# Binding a strand edge and its neighboring helix

This site on a putative pterin-4-alpha-carbinolamine dehydratase from Betaproteobacteria poses a mixed chemical problem. An exposed strand offers backbone hydrogen bonds among charged and hydrophobic side chains, while the helix beside it sets small alanines among bulky aromatic rings. All structures and effects here came from computational prediction, and real binding may differ.

Target sequence: MNPLLTQKCKPLEGGQPMGPSEIEAHLRQSDGWTLKDGAIEKTYTFRNYHETMAFVNALAWIAHAEDHHPDLLVKYSSCQVRFNTHSVGGISINDFICAAKADALLG

Starting minibinder, 91 residues: GEFFFDFEDEDFEEQLERLERFYEKVERFMRRNSKKHGDGDYPEFYIKFDPDKNEVTIKISTPDGDNYTIKMSTSVFFAVERKRLRRALRR

Modelled complex:
């Protein structure tokens, strides 16, 4: 079990973004997630639009519950998910918490 | 074509109904095209949350070249998604 699954996103006022070595360490534990253009991102693939939208709806509710929202690019059979943390101007632990919860939707 | 919908106004319930009807049109389009498809035959969605403004922007590109930009409050977005989730669970 990924230990981030039991954690909650928290406001990070006055915080600093993660440095590159910390990001890399978390990425090694986060299959399929990569750092690109200031966000961590992963593209999930599905068999059809129904499965794609079911994932999108479930992820949206996780983001709502955590008060931490991704950018989404949704196509017929895929969804690209991007997380970053605007309040710190980079990547934070909240991005990896939400990435772990997104992965857990698919089990 | 280019189309813009800004759902900010005082009539929260009317915004919900307009957005639901829009999603129903997109779903109907997808059902009509579900049996034979290449990558270019379906709408693509870009969903962006603005945490400072409590806003959601949805950009939709259709295969026939139309582009929609829909802006709404986060509360309207999740009210619609809650209704869609409840409908899916009843099936």
């Amino acid at each position: 079990m990924n230990p981030l699954l039991t954690q909650k996103c928290k406001p990070l006022e006055g915080g600093q973004p993660m440095g590159p070595s910390e990001i890399e360490a978390h990425l090694r534990q986060s299959d399929g997630w990569t750092l690109k253009d200031g966000a961590i991102e992963k593209t999930y693939t599905f068999r059809n639009y129904h499965e794609t939208m079911a994932f999108v709806n479930a992820l949206a509710w996780i983001a709502h519950a955590e008060d931490h929202h991704p950018d989404l690019l949704v196509k017929y059979s895929s969804c690209q998910v991007r997380f970053n943390t605007h309040s710190v101007g980079g990547i934070s632990i909240n991005d990896f918490i939400c990435a772990a919860k997104a992965d857990a939707l698919l089990g | 074509g280019e189309f813009f919908f800004d759902f900010e106004d005082e009539d929260f319930e009317e915004q919900l109904e307009r957005l639901e009807r829009f999603y129903e049109k997109v779903e109907r389009f997808m059902r009509r095209n579900s049996k034979k498809h290449g990558d270019g035959d379906y709408p693509e969605f870009y969903i962006k949350f603005d945490p400072d403004k409590n806003e959601v922007t949805i950009k939709i590109s259709t295969p026939d070249g139309d582009n929609y930009t829909i802006k709404m409050s986060t509360s309207v977005f999740f009210a619609v998604e809650r209704k869609r989730l409840r409908r899916a669970l009843r099936r």

Initially, Phe45 and Ile47 in the binder's first strand made backbone hydrogen bonds with target Val74 and Leu72. The binder's first helix met target Tyr49, and its second lay against target Ala60, Trp61 and His64. Each trial modified the best design so far, called the reference.

## The second helix and the paired strand

Trial 1 changed glutamate 81 to alanine in the binder's second helix, and predicted affinity increased greatly. The glutamate had only grazed target Asn57 and Trp61, whereas alanine packed against Asn57. Binder Phe77 also gained contact with target Ala60, and binder Val26 with target Tyr49. Removing a long, charged side chain probably let the helices settle together. This design became the reference.

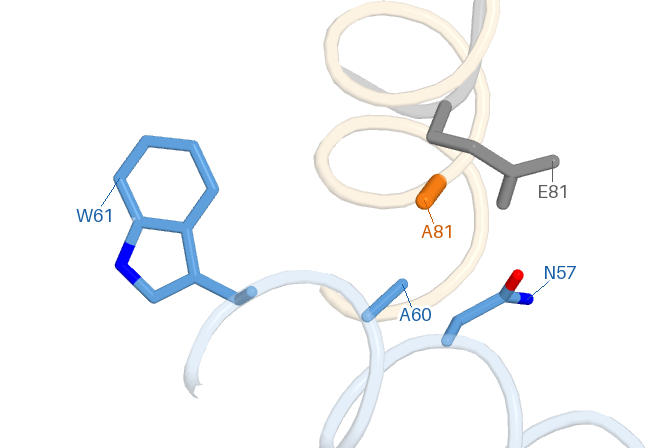
Glutamate 81 to alanine, with the old side chain gray, the new one orange, and target Asn57, Ala60 and Trp61 blue. The close-ups each come from a single predicted structure, whose polar contacts are dashed; the text goes by what most predictions agree on, which may be fewer bonds.

In trial 2, two first-strand replacements, isoleucine 47 to leucine and lysine 48 to glutamate, were predicted to impair binding and were dropped. Leucine preserved the backbone hydrogen bond and packing with target Leu72, but the lysine's salt bridge to target Asp71 disappeared. Placing one acid near another was a plausible cause, although neither replacement was tested alone.

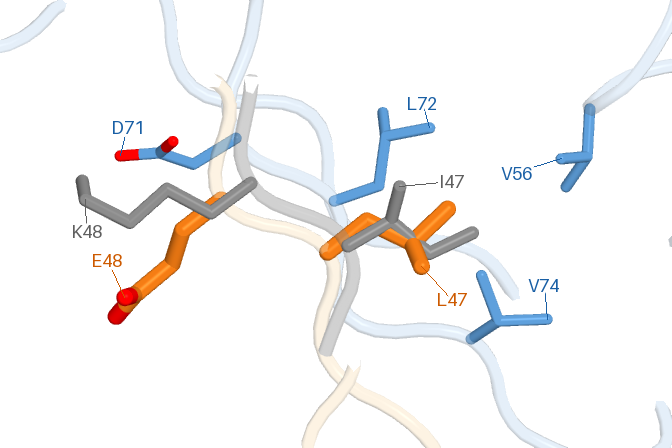
Isoleucine 47 to leucine and lysine 48 to glutamate, with target Val56, Asp71, Leu72 and Val74.

Trial 3 combined phenylalanine 77 to asparagine with alanine 81 to glutamate in the second helix, and was predicted to destabilize the complex severely. The old residues had rested on target Ala60 and Asn57, but the variant could not be placed reliably, so its contacts were unknown. Making this hydrophobic face polar may have spoiled the fit.

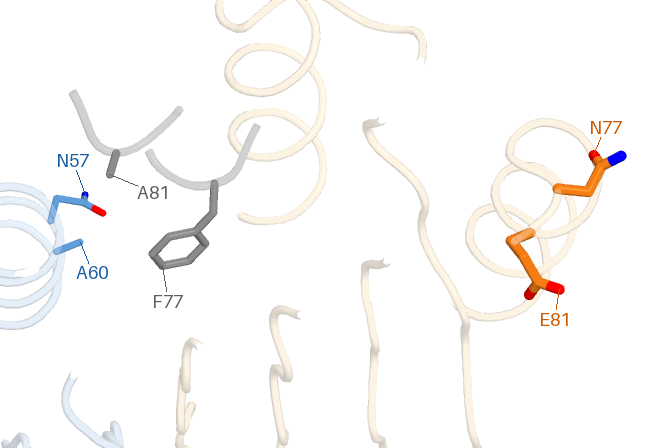
Phenylalanine 77 to asparagine and alanine 81 to glutamate, overlaid on the earlier pose beside target Asn57 and Ala60.

Changing proline 43 to valine, in the loop before the first strand, sharply decreased predicted affinity in trial 4. Proline had brushed target Val74, and valine only skimmed Val74, Lys75 and Tyr76. Nearby packing rearranged, with binder Phe45 reaching target Tyr49 and Met53. The contacts did not explain the loss; perhaps proline's rigid ring had helped shape the entry into the strand.

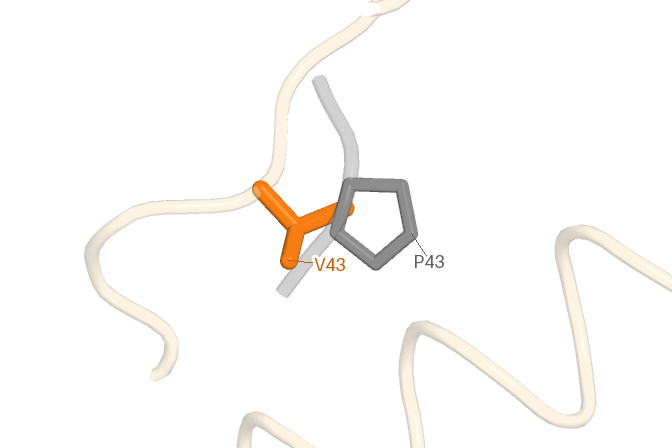
Proline 43 to valine, with no target residue near enough to draw.

Trial 5 paired glutamate 44 to tyrosine in the first strand with alanine 81 to glycine in the second helix, and was predicted to impair binding greatly. Tyrosine kept the contact with target Lys75 and added Leu73, while glycine hardly reached target Asn57. Glycine lacks alanine's methyl group and tends to loosen helices, which could explain the result, though the tyrosine may have contributed.

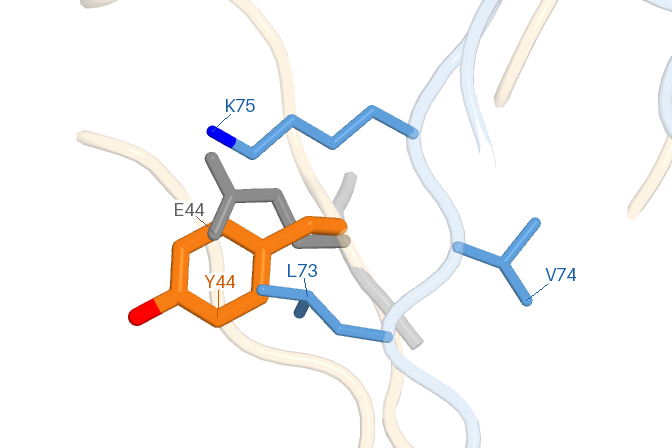
Glutamate 44 to tyrosine beside target Leu73, Val74 and Lys75.

## The rim and the loops

Trial 6, still built on the trial 1 design, changed alanine 88 to leucine in the second helix and left predicted affinity about the same. Leucine reached target Ala54, where alanine had made no lasting contact. The added hydrophobic contact apparently mattered little, and it was not kept.

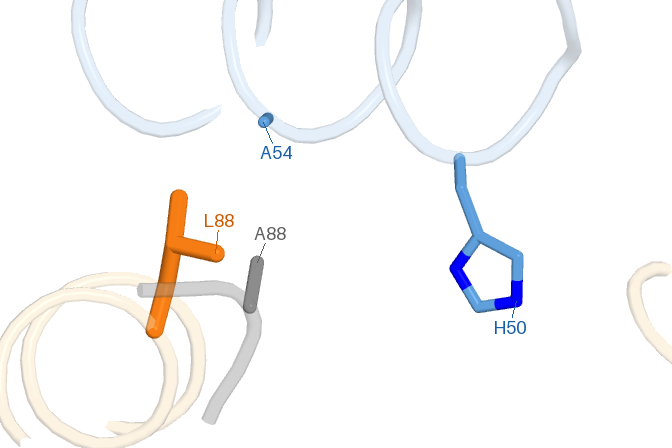
Alanine 88 to leucine near target His50 and Ala54.

The loop replacement glycine 40 to proline, in trial 7, was predicted to have little effect on binding. Neither residue engaged the target steadily, so the loop seemed to tolerate stiffening here. Binder Asp39 lost its contact with target Lys75 at no evident cost.

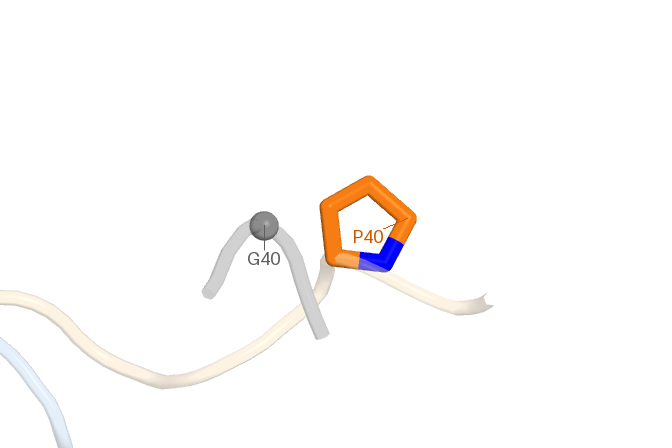
Glycine 40 to proline, with no target residue within drawing range.

Trial 8 made two loop replacements, tyrosine 42 to valine and proline 51 to phenylalanine, which were predicted to destabilize the complex strongly. Valine retained little of the tyrosine's packing against target Tyr76, while phenylalanine made a new contact with target His86. Losing the proline just after the first strand may have cost more than the new ring supplied, but the two effects were not separated.

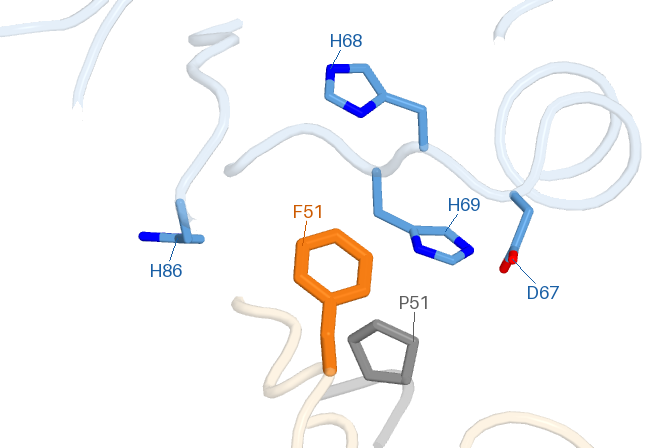
Proline 51 to phenylalanine with target Asp67, His68, His69 and His86.

Predicted affinity was essentially unchanged by arginine 91 to tyrosine in trial 9. This residue ended the binder chain and had no persistent target contact in either form, which probably explained its indifference to charge or aromaticity. The trial 1 design remained the reference.

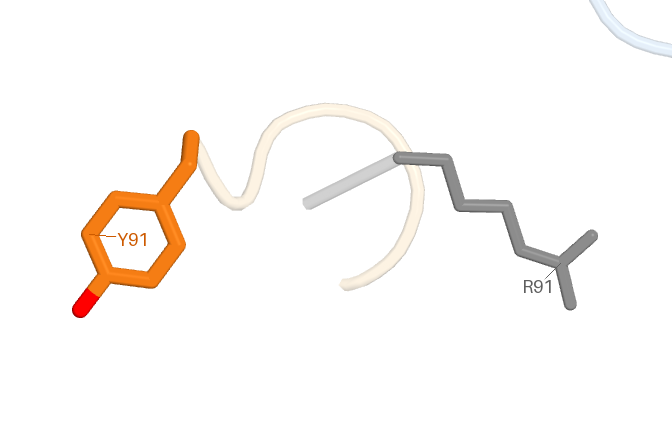
Arginine 91 to tyrosine, with the old binder overlaid on the new pose and no target residue close enough to show.

## Side chains along the strand and helix faces

Trial 10 changed aspartate 39 to threonine in the loop and isoleucine 47 to tyrosine in the first strand, with no appreciable change in predicted affinity. Threonine gave up the contact with target Lys75. Tyrosine maintained the backbone hydrogen bond and packing with target Leu72 and also reached Val74. Position 47 seemed able to accept a larger side chain while the strands stayed paired.

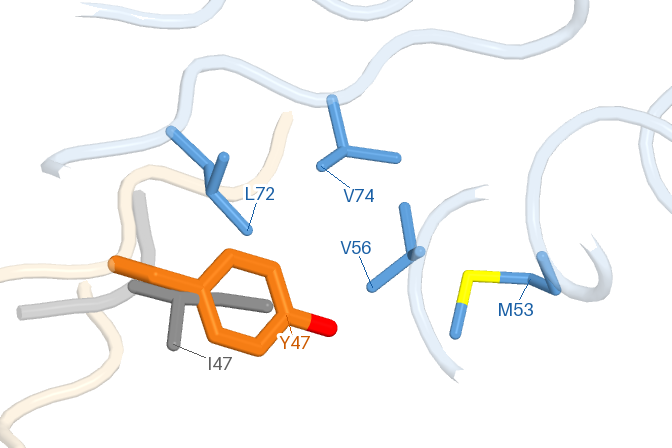
Isoleucine 47 to tyrosine among target Met53, Val56, Leu72 and Val74.

In trial 11, aspartate 39 to methionine in the loop and phenylalanine 78 to tyrosine in the second helix were predicted to leave binding much as it was. Methionine did not hold target Lys75. Tyrosine kept the ring's contact with target His64, added packing against Ala60 and His69, and hydrogen-bonded to His69. That bond may merely have repaid the cost of taking a hydroxyl out of water.

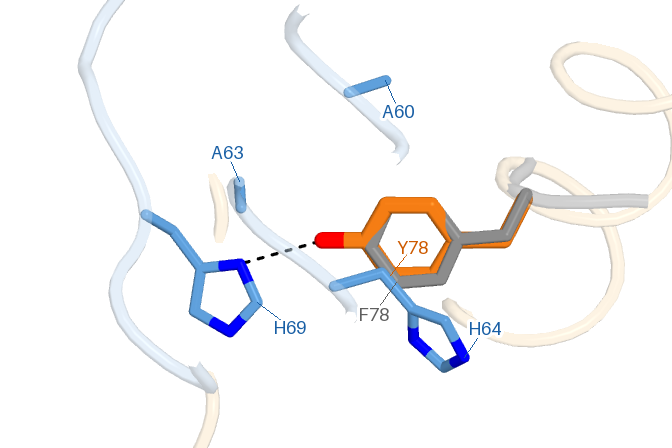
Phenylalanine 78 to tyrosine with target Ala60, Ala63, His64 and His69.

Tyrosine 42 to alanine in the loop, together with tyrosine 46 to leucine in the first strand, left predicted affinity roughly level in trial 12. Alanine lost the packing against target Tyr76, and leucine, like the tyrosine before it, touched the target strand only lightly. The ring at binder position 42 thus looked dispensable, suggesting that the trouble in trial 8 came from position 51 or from valine itself.

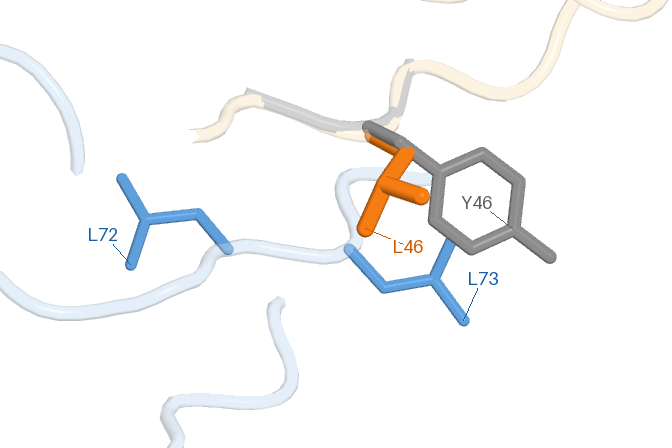
Tyrosine 46 to leucine beside target Leu72 and Leu73.

Trial 13 changed phenylalanine 77 to methionine and arginine 82 to tyrosine in the second helix, and predicted affinity decreased steeply. Their respective contacts with target Ala60 and Trp61 vanished, and the binder shifted, losing first-helix contacts with target Tyr49 and Tyr76. A flat ring over alanine and an arginine along tryptophan may have anchored the original pose, though their separate shares were unknown.

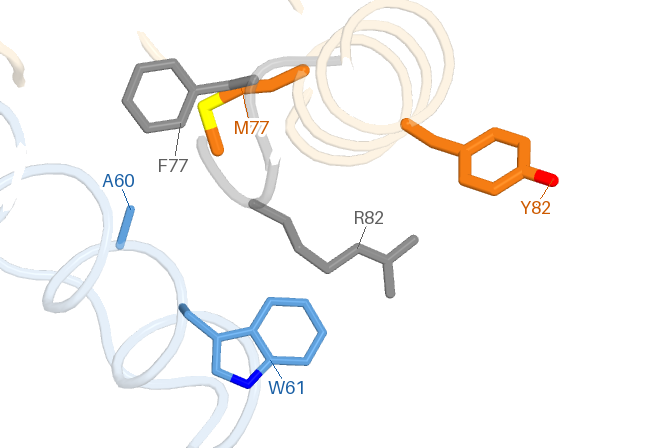
Phenylalanine 77 to methionine and arginine 82 to tyrosine, with target Ala60 and Trp61.

## Around target Tyr49 and Tyr76

Trial 14 changed serine 34 to tyrosine in the first helix and phenylalanine 45 to isoleucine in the first strand, and was predicted to improve binding. Serine had scarcely reached target Tyr76, whereas tyrosine packed against it. Isoleucine kept the backbone hydrogen bond with target Val74, but its side chain rested on Tyr49 instead of Val74. Better coverage of the target's aromatic rings was a likely reason, with neither replacement isolated. Both joined Ala81 in the new reference.

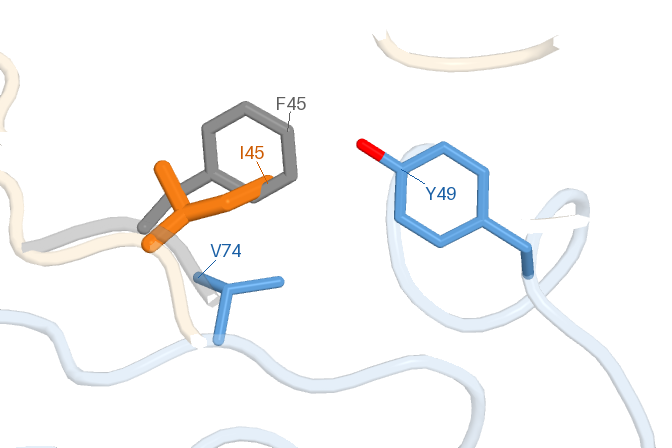
Phenylalanine 45 to isoleucine with target Tyr49 and Val74.

Methionine 30 to valine in the first helix and serine 73 to threonine in the third strand were predicted to impair binding severely in trial 15. Methionine had spanned target Tyr49, Lys75 and Tyr76, but valine missed Lys75, and binder Tyr46 lost its hydrogen bond and packing with target Asp71. Binder position 73 had no steady contact either way. Suspicion therefore fell on valine, which is shorter and less suited to a helix, although threonine could have acted indirectly.

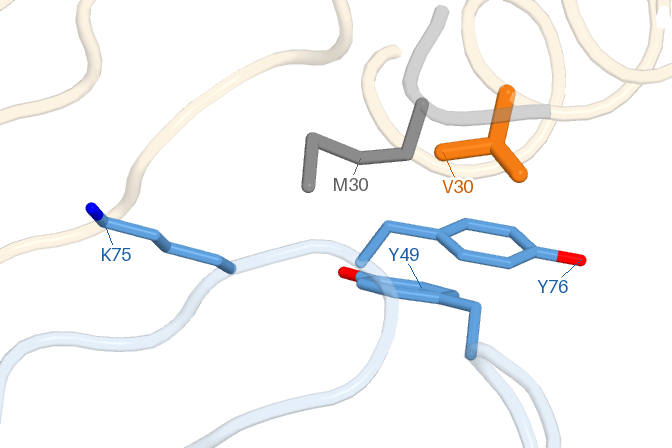
Methionine 30 to valine beside target Tyr49, Lys75 and Tyr76.

## The target helix from Ala58 to His64

Trial 16 changed phenylalanine 78 to tryptophan and leucine 85 to arginine in the second helix, and was predicted to destabilize the complex greatly. Tryptophan held target His64 but lost Ala60, while arginine took over the leucine's contact with target Ala58. Strand contacts also rearranged, with binder Tyr46 leaving target Asp71. An oversized ring, a charge against a nonpolar patch, or both could have been responsible.

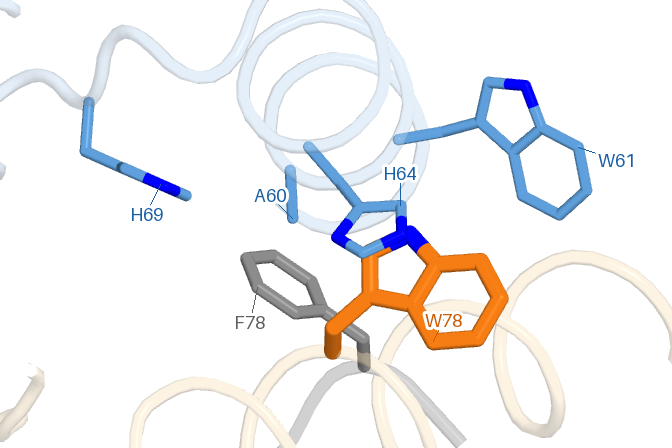
Phenylalanine 78 to tryptophan with target Ala60, Trp61, His64 and His69.

## The whole interface

The best design came from trial 14 and carried glutamate 81 to alanine, serine 34 to tyrosine and phenylalanine 45 to isoleucine. Its interface was modelled with confidence, and its predicted affinity was far above that of the start.

Final sequence: GEFFFDFEDEDFEEQLERLERFYEKVERFMRRNYKKHGDGDYPEIYIKFDPDKNEVTIKISTPDGDNYTIKMSTSVFFAVARKRLRRALRR

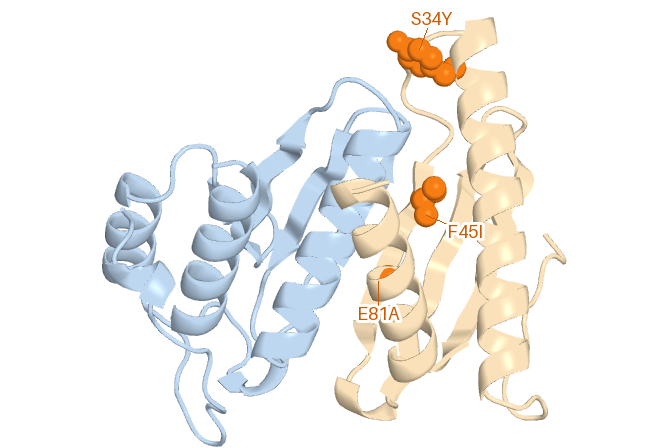
The final complex, with the target pale blue, the binder pale orange and side chains that differ from the start as orange spheres.

The predictions favored a binder strand paired through positions 45 and 47 with target Val74 and Leu72, with isoleucine suitable at both. Around target Tyr49 and Tyr76, they favored a long, flexible Met30 and the combination of Tyr34 with Ile45. Against the target helix, the clearest preference was for a small alanine at binder position 81, surrounded by Phe77, phenylalanine or tyrosine at 78, Arg82 and a hydrophobic Leu85.

On the binder, the predictions argued against glutamate at 81 and valine in place of Pro43. Paired replacements cast less certain doubt on glycine at 81, an acid at 48, phenylalanine at 51, valine at 30, tryptophan at 78, arginine at 85, and the loss of Phe77 or Arg82. Extra contacts alone were a poor guide, since several variants gained them with no increase in predicted affinity.